Q: The target is protein vraC from Mammaliicoccus: MRHYLNDGKEKIEVLFNLKDVENYKMLVSINEDSLYVPPLYIAKVWPKFKIFSRYINKEIILRETEVNSYKGLKVDIPYNATLYKETSKQLKKYKLHTFCLMISKDKTTYLKIKQNFVEKSEY

The starting minibinder is: MRRYIQRFKPRQHKITDRDAKELANQAVELTRQLSRAVGLVVTVRRGRAGGMPEVQIDIEVFEPDN

Co-folded model of the target and the binder:
């Protein structure tokens, strides 16, 4: 279920099922028998947000992903994912975007991801 | 050939040597999923940011021209 906040933030409910997380662990060679979600796996939820989806068809280059993990995310537990744009800056031929994704539950922040990327301007 | 650096900076309450290796593997595979890379050069450094352990993973990405 998706909820939109009038302050330019997009909030959705996310759940990371055990089977998908274990398949990811095998793909990235994580030999860990745990019920925790690898922090970088969370980056796979970005395309689910309407705020970000309009950039999917554009030529972009992901430059920096900052991941702050405060508390482990467990499989099969629902969390709130909130995405918002922090900045957008035009630099001649390029536009720089910074988006922040926050994963929370019961007013506790579990994970915060900042994604910096470059969109090539026309010319 | 397009060339750029994708940088990952995971920070966690505790980061072991095993965690650092696993985070690097995760960053590489995510880069392959999000790009058309035909080559990658990976650099891994450990440190701290704001009192929290950090791993910096720089991946130089080489893509086809089209």
């Amino acid at each position: 279920m998706r909820h939109y906040l009038n302050d330019g933030k997009e909030k959705i409910e996310v759940l990371f099922n055990l089977k998908d997380v274990e398949n990811y662990k095998m793909l990235v060679s994580i030999n860990e028998d745990s019920l925790y979600v690898p922090p970088l796996y969370i980056a796979k939820v970005w395309p689910k947000f309407k705020i970000f989806s309009r950039y999917i068809n554009k030529e972009i280059i992901l430059r920096e992903t900052e991941v702050n993990s405060y508390k482990g995310l467990k499989v099969d537990i629902p969390y709130n994912a909130t995405l918002y744009k922090e900045t957008s800056k035009q630099l001649k031929k390029y536009k720089l975007h910074t988006f922040c994704l926050m994963i929370s539950k019961d007013k506790t922040t579990y994970l915060k991801i900042k994604q910096n990327f470059v969109e090539k301007s026309e010319y | 050939m397009r060339r750029y650096i994708q940088r990952f900076k995971p920070r966690q309450h505790k980061i072991t040597d095993r965690d650092a290796k696993e985070l690097a593997n995760q960053a590489v595979e995510l880069t392959r999923q999000l790009s058309r890379a035909v080559g990658l050069v990976v650099t891994v450094r450990r440190g701290r940011a704001g009192g929290m352990p950090e791993v910096q993973i720089d991946i130089e990405v080489f893509e086809p021209d089209n």

A: All structures and outcomes here are computed predictions, not measurements.

Q: Binder R18 hydrogen-bonds to target N31's backbone, and binder E29 rests against target V28. Is R18E with E29K likely to make the binder stickier?

A: No, it is predicted to be far less sticky, so the start remains the baseline. No reliable pose emerges, and either charge reversal could be responsible.

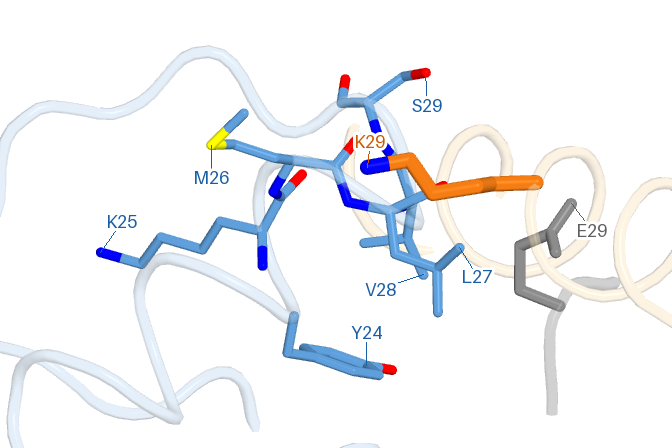
E29K overlaid on the baseline pose near target V28 and S29, with the old side chain gray, the new orange and target residues blue. Each close-up shows one of several predicted models, with close polar atoms joined by dashes; some don't hold up in repeat predictions, and the text doesn't count them.

Q: Binder Q12 grazes target P39 and S69, and binder H13 grazes that serine too. Does Q12R with H13P help or hurt?

A: It hurts predicted binding badly. The binder's placement becomes uncertain, and such light contacts don't explain why.

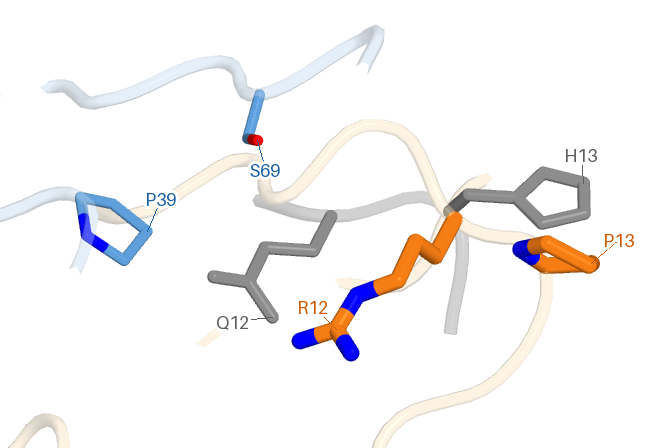
Q12R and H13P overlaid near target P39 and S69.

Q: Binder R2 meets target I61, while binder F8 meets target L40 and T65. Does R2K with F8Y gain or lose affinity?

A: It loses much of its predicted affinity. The new contacts are unclear, though tyrosine's added hydroxyl may suit that partly nonpolar spot poorly.

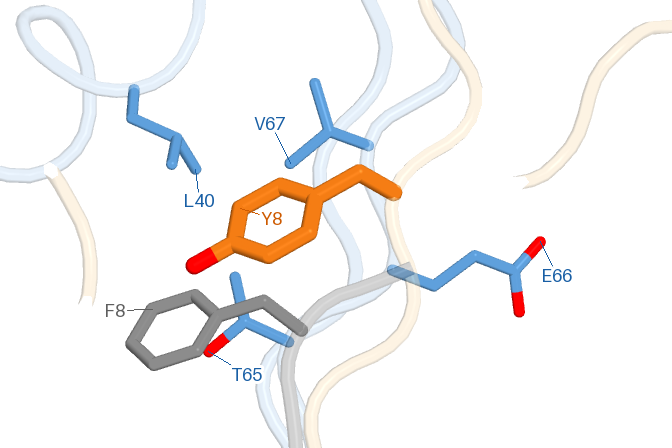
F8Y overlaid near target L40, T65 and V67.

Q: On the binder's helix, E22 touches target I30 near the like-charged E32. Binder Q26 contacts target Y24, V28, I30 and L40, hydrogen-bonding to L40's backbone. Which way would E22R with Q26E move binding?

A: Sharply downward, in the prediction. Arginine might ease the charge repulsion, but without a dependable pose the loss goes unexplained.

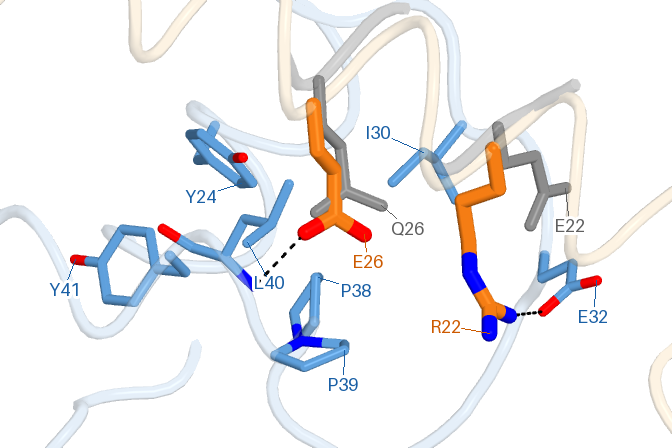
Q26E and E22R with target Y24, I30, E32 and L40.

Q: Binder R7 pairs its backbone with target R63 and T65 and lies against E64. Would R7L with Q12R, at the strand's lightly touching end, bind more strongly or weakly?

A: Much more weakly, as modelled, with no settled placement. Leucine can still pair its backbone, but may suit the acidic neighbor less than arginine does.

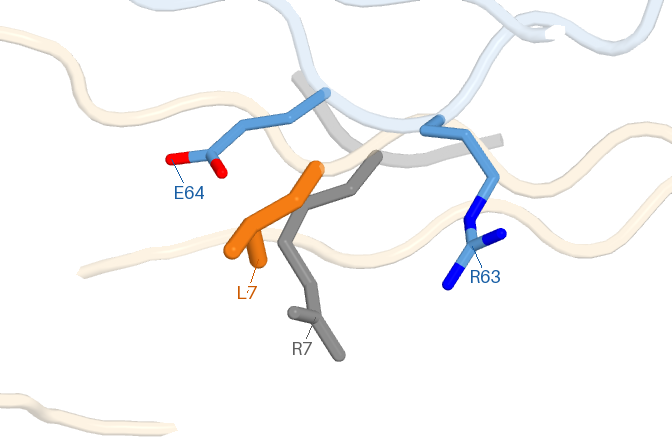
R7L with target R63 and E64.

Q: Binder A27 only brushes target L40, much as binder Q12 brushes target P39 and S69. Is Q12H with A27W likely to be stickier?

A: No, far less sticky by prediction. The pose is unresolved; tryptophan may be too bulky for alanine's space.

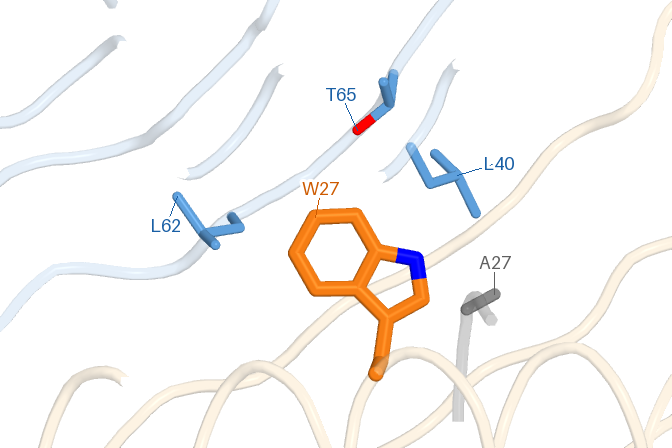
A27W with target L40, L62 and T65.

Q: Binder R11 forms a salt bridge with target E66, hydrogen-bonds to N68, and pairs backbones with V67 and S69. Does R11E, with neighboring Q12L, help or hurt?

A: It hurts modelled binding greatly. No trustworthy contacts emerge, but glutamate plausibly turns attraction to target E66 into repulsion.

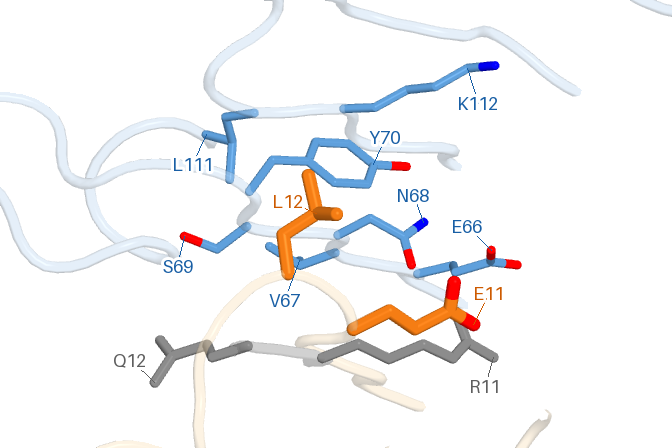
R11E and Q12L overlaid near target E66, N68 and S69.

Q: R11M and R18P replace the arginines that bond to target E66 and N31. Is affinity gained or lost?

A: Predicted affinity is lost heavily, and the pose is doubtful. Methionine cannot form the salt bridge, and proline may disturb the binder's helix.

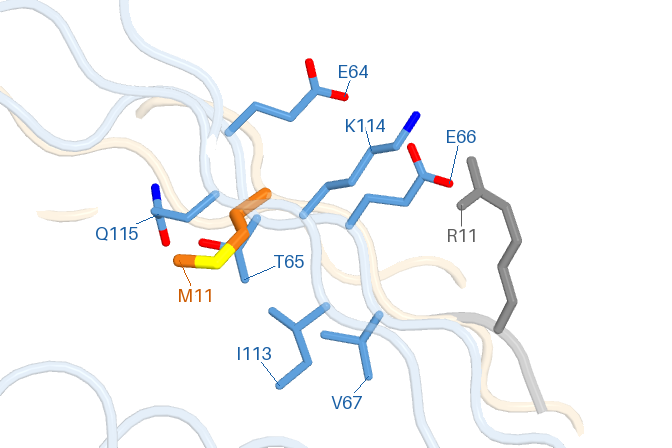
R11M overlaid near target E64, E66 and V67.

Q: Binder I5 skims target L62 and R63. Where would binding move with I5V alongside R11M?

A: Far downward, as computed. Placement is again unreliable, though repeated losses suggest that binder R11's polar contacts matter.

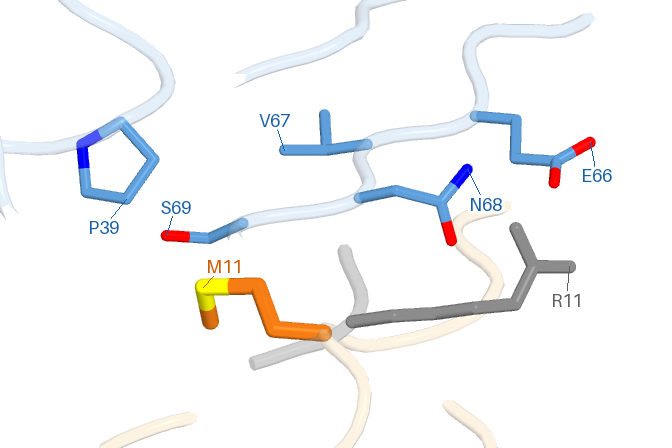
R11M with target E66, N68 and S69.

Q: Binder Q6 lies against target L62, and binder Q26 sits among target Y24, V28, I30 and L40. Is Q6W with Q26W stronger or weaker?

A: Much weaker in the prediction, with no clear pose. Two large rings may crowd sites that accommodate slim, polar glutamines.

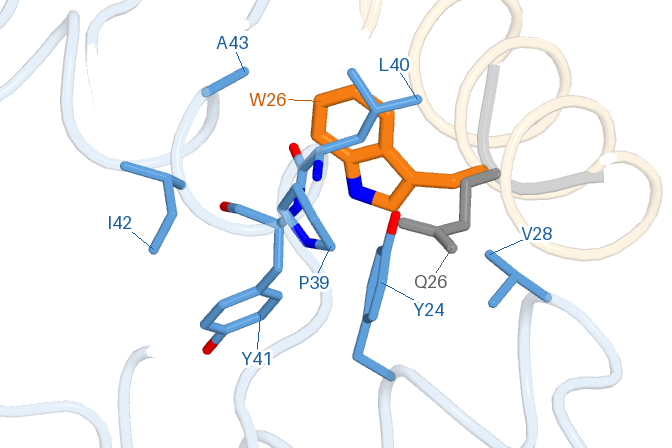
Q26W overlaid near target Y24, V28 and L40.

Q: Binder L23 just reaches target L40, whose backbone bonds to binder Q26. Is L23Y with Q26F likely to be stickier?

A: No, it is expected to be far less sticky. The contacts are uncertain, but added bulk or the loss of glutamine's hydrogen bond could explain it.

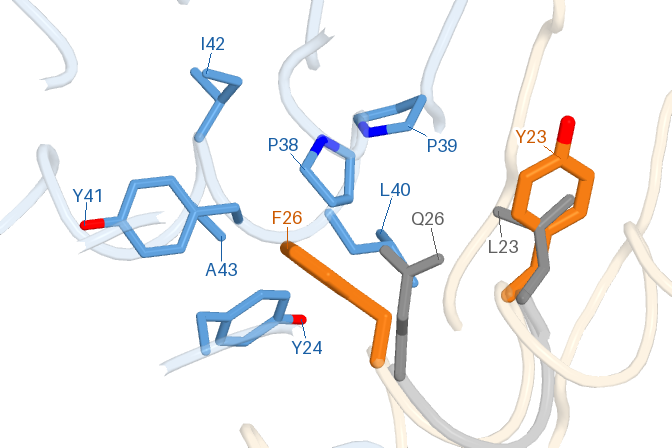
Q26F and L23Y overlaid near target Y24, P39 and L40.

Q: Binder R2 touches target I61, and binder N25 touches target V28. Does R2N with N25V help or hurt?

A: It hurts predicted binding severely, leaving the pose undefined. The lost charge or valine's poor fit to helices might contribute.

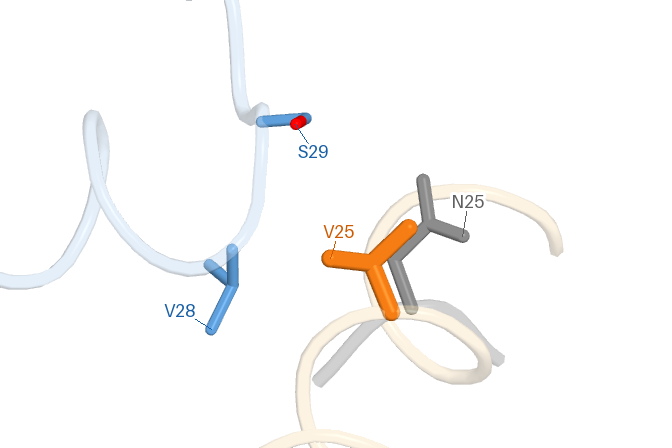
N25V overlaid near target V28 and S29.

Q: Binder Y4 leans on target I61. Does Y4R, with Q12L at the interface's fringe, gain or lose affinity?

A: It is predicted to lose a great deal. No convincing arrangement appears; arginine may cover the nonpolar isoleucine less well than a ring.

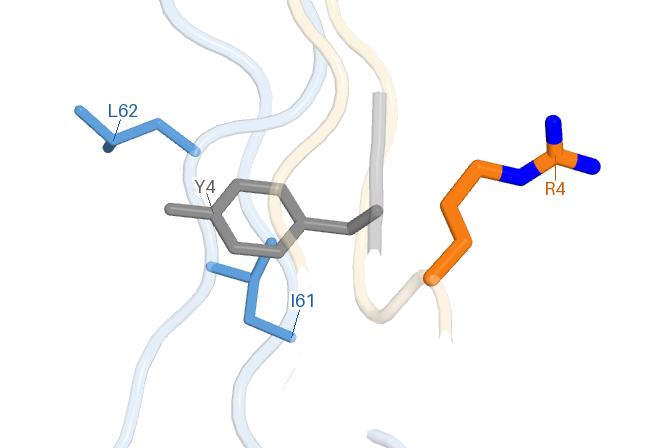
Y4R overlaid near target I61 and L62.

Q: Y4A and R18G strip the side chains that reach target I61 and N31. Which way does binding go?

A: Steeply downward by prediction, so the start is still the baseline. The pose is uncertain, but lost contacts and a glycine-loosened helix are plausible causes.

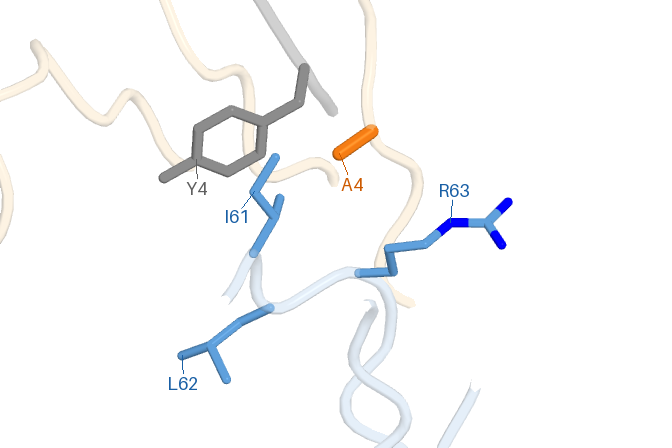
Y4A overlaid near target I61, L62 and R63.

Q: Binder H13, in a loop, grazes target S69, and binder L30, on the helix, meets target A43. Is H13P with L30I stronger or weaker?

A: Stronger, as predicted, and both replacements enter the baseline. Binder P13 brushes target S69 and Y70, while binder I30 settles against target L40. Isoleucine's branching may fit this nonpolar patch better, and proline may steady the loop, but neither is tested alone. H13P's earlier loss evidently depends on its partner.

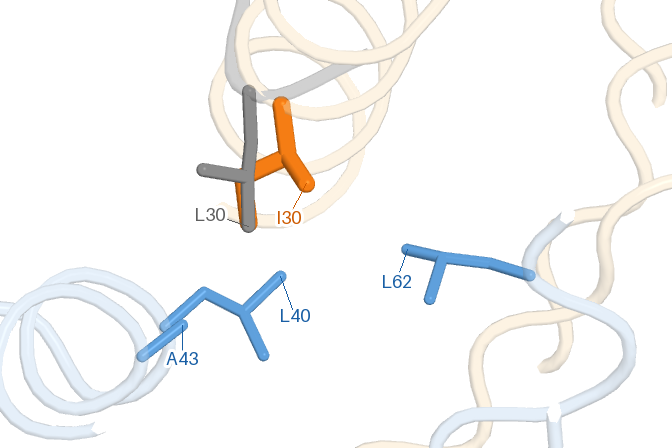
L30I with target L40, A43 and L62.

Q: Binder Q26 still bonds to target L40's backbone, and binder E29 now touches target L27 and V28. Is Q26I with E29I likely to be stickier?

A: No, it is predicted to be far less sticky. Binder I26 contacts target Y24, P38 and L40, and binder I29 contacts target Y24 and V28. The hydrogen bond disappears, as does the packing of binder R11 against target N68 and binder L23 against target P39. Greasier side chains apparently don't compensate.

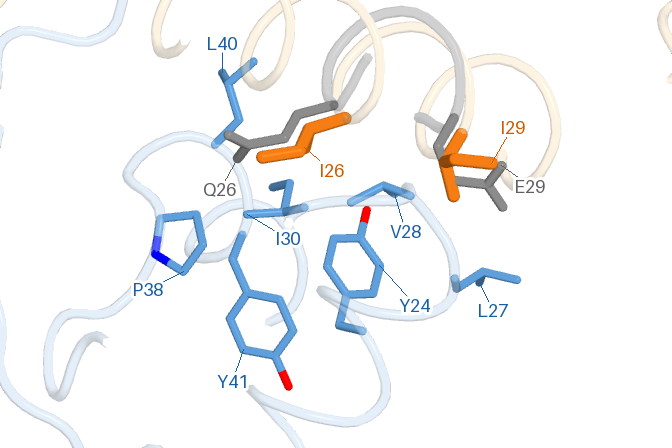
Q26I and E29I with target Y24, V28, P38 and L40.

Q: Binder Q26 and I30 both touch target L40. Does Q26E with I30F help or hurt?

A: It hurts computed binding greatly. The new contacts can't be trusted, but phenylalanine may overfill the space isoleucine occupies.

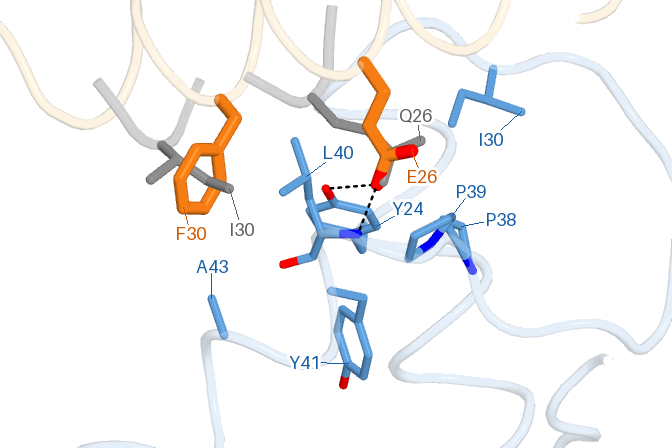
Q26E and I30F with target Y24, L40 and A43.

Q: Binder P10 hardly reaches target V67, and binder L34 rests on target L62. Does P10I with L34T gain or lose affinity?

A: It gains predicted affinity and becomes the baseline. Binder I10 nestles against target L40 and V67, and binder T34 keeps the contact with target L62, although binder K9 stops packing against target E64. Isoleucine suits a strand better than proline and adds nonpolar contact, a likely reason, but threonine's share is unknown.

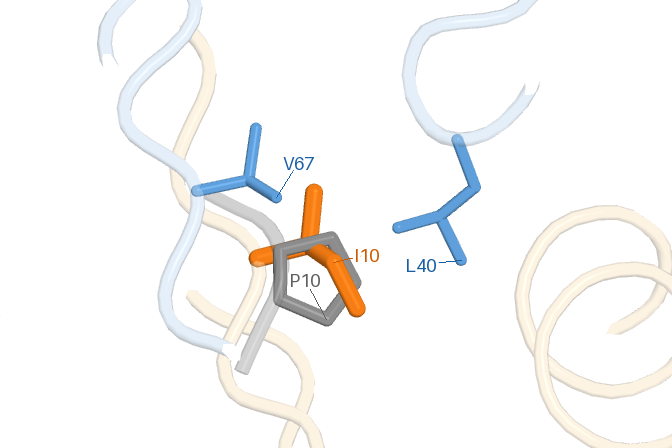
P10I with target L40 and V67.

Q: Binder K9 forms a salt bridge with target E64, touches E66, and pairs backbones with T65 and V67. Binder Q26 now hydrogen-bonds to target Y24 as well as L40. Where would K9Y with Q26E move binding?

A: Predicted binding stays about level, and the baseline is kept. Binder Y9 loses the salt bridge but lies against target E64 and E66 with its backbone pairing intact. Binder E26 keeps glutamine's contacts, adding target P38 and a hydrogen bond to Y41's backbone. The changes may offset each other, or both may be tolerated, so Q26E's earlier losses could stem from its partners.

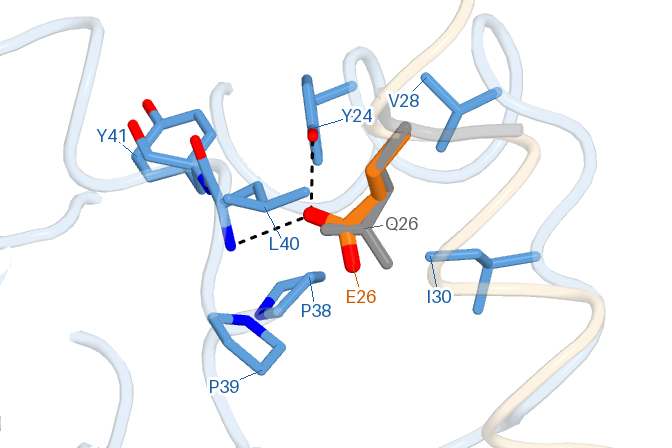
Q26E with target Y24, P38, L40 and Y41.

Q: Which design ranks highest overall?

A: The one carrying P10I, H13P, L30I and L34T, whose predicted binding far exceeds the start's, with a confidently modelled interface: MRRYIQRFKIRQPKITDRDAKELANQAVEITRQTSRAVGLVVTVRRGRAGGMPEVQIDIEVFEPDN

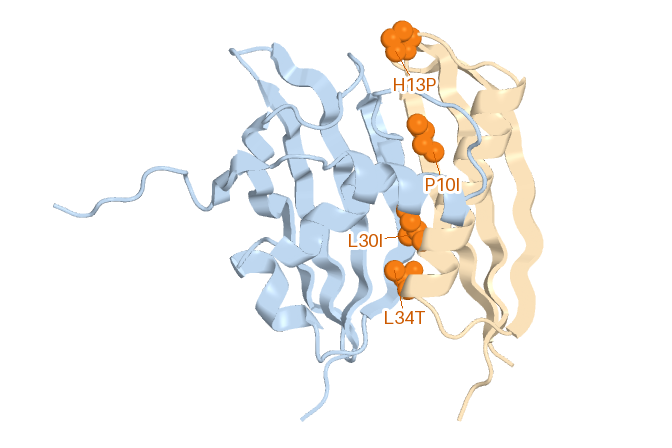
The final complex, with the target pale blue, the binder pale orange and side chains that differ from the start as orange spheres.

Q: What does this target want from a binder?

A: The predictions favor a strand whose positions 7, 9 and 11 pair backbones with target R63, T65, V67 and S69. Arginine at 11 complements target E66, while 9 can be lysine or, alongside Q26E, tyrosine. Binder Y4 and F8 lay rings against target I61 and T65.

They also favor medium-sized nonpolar side chains around target L40, such as isoleucines at binder positions 10 and 30. Binder position 26 appears to need a polar group that hydrogen-bonds to target Y24 and L40's backbone: glutamine, or glutamate in some settings.

Designs that remove binder R11 or Y4, make position 26 hydrophobic, or put large rings at 27 or 30 are disfavored. Because the replacements come in pairs, each of these preferences remains an inference.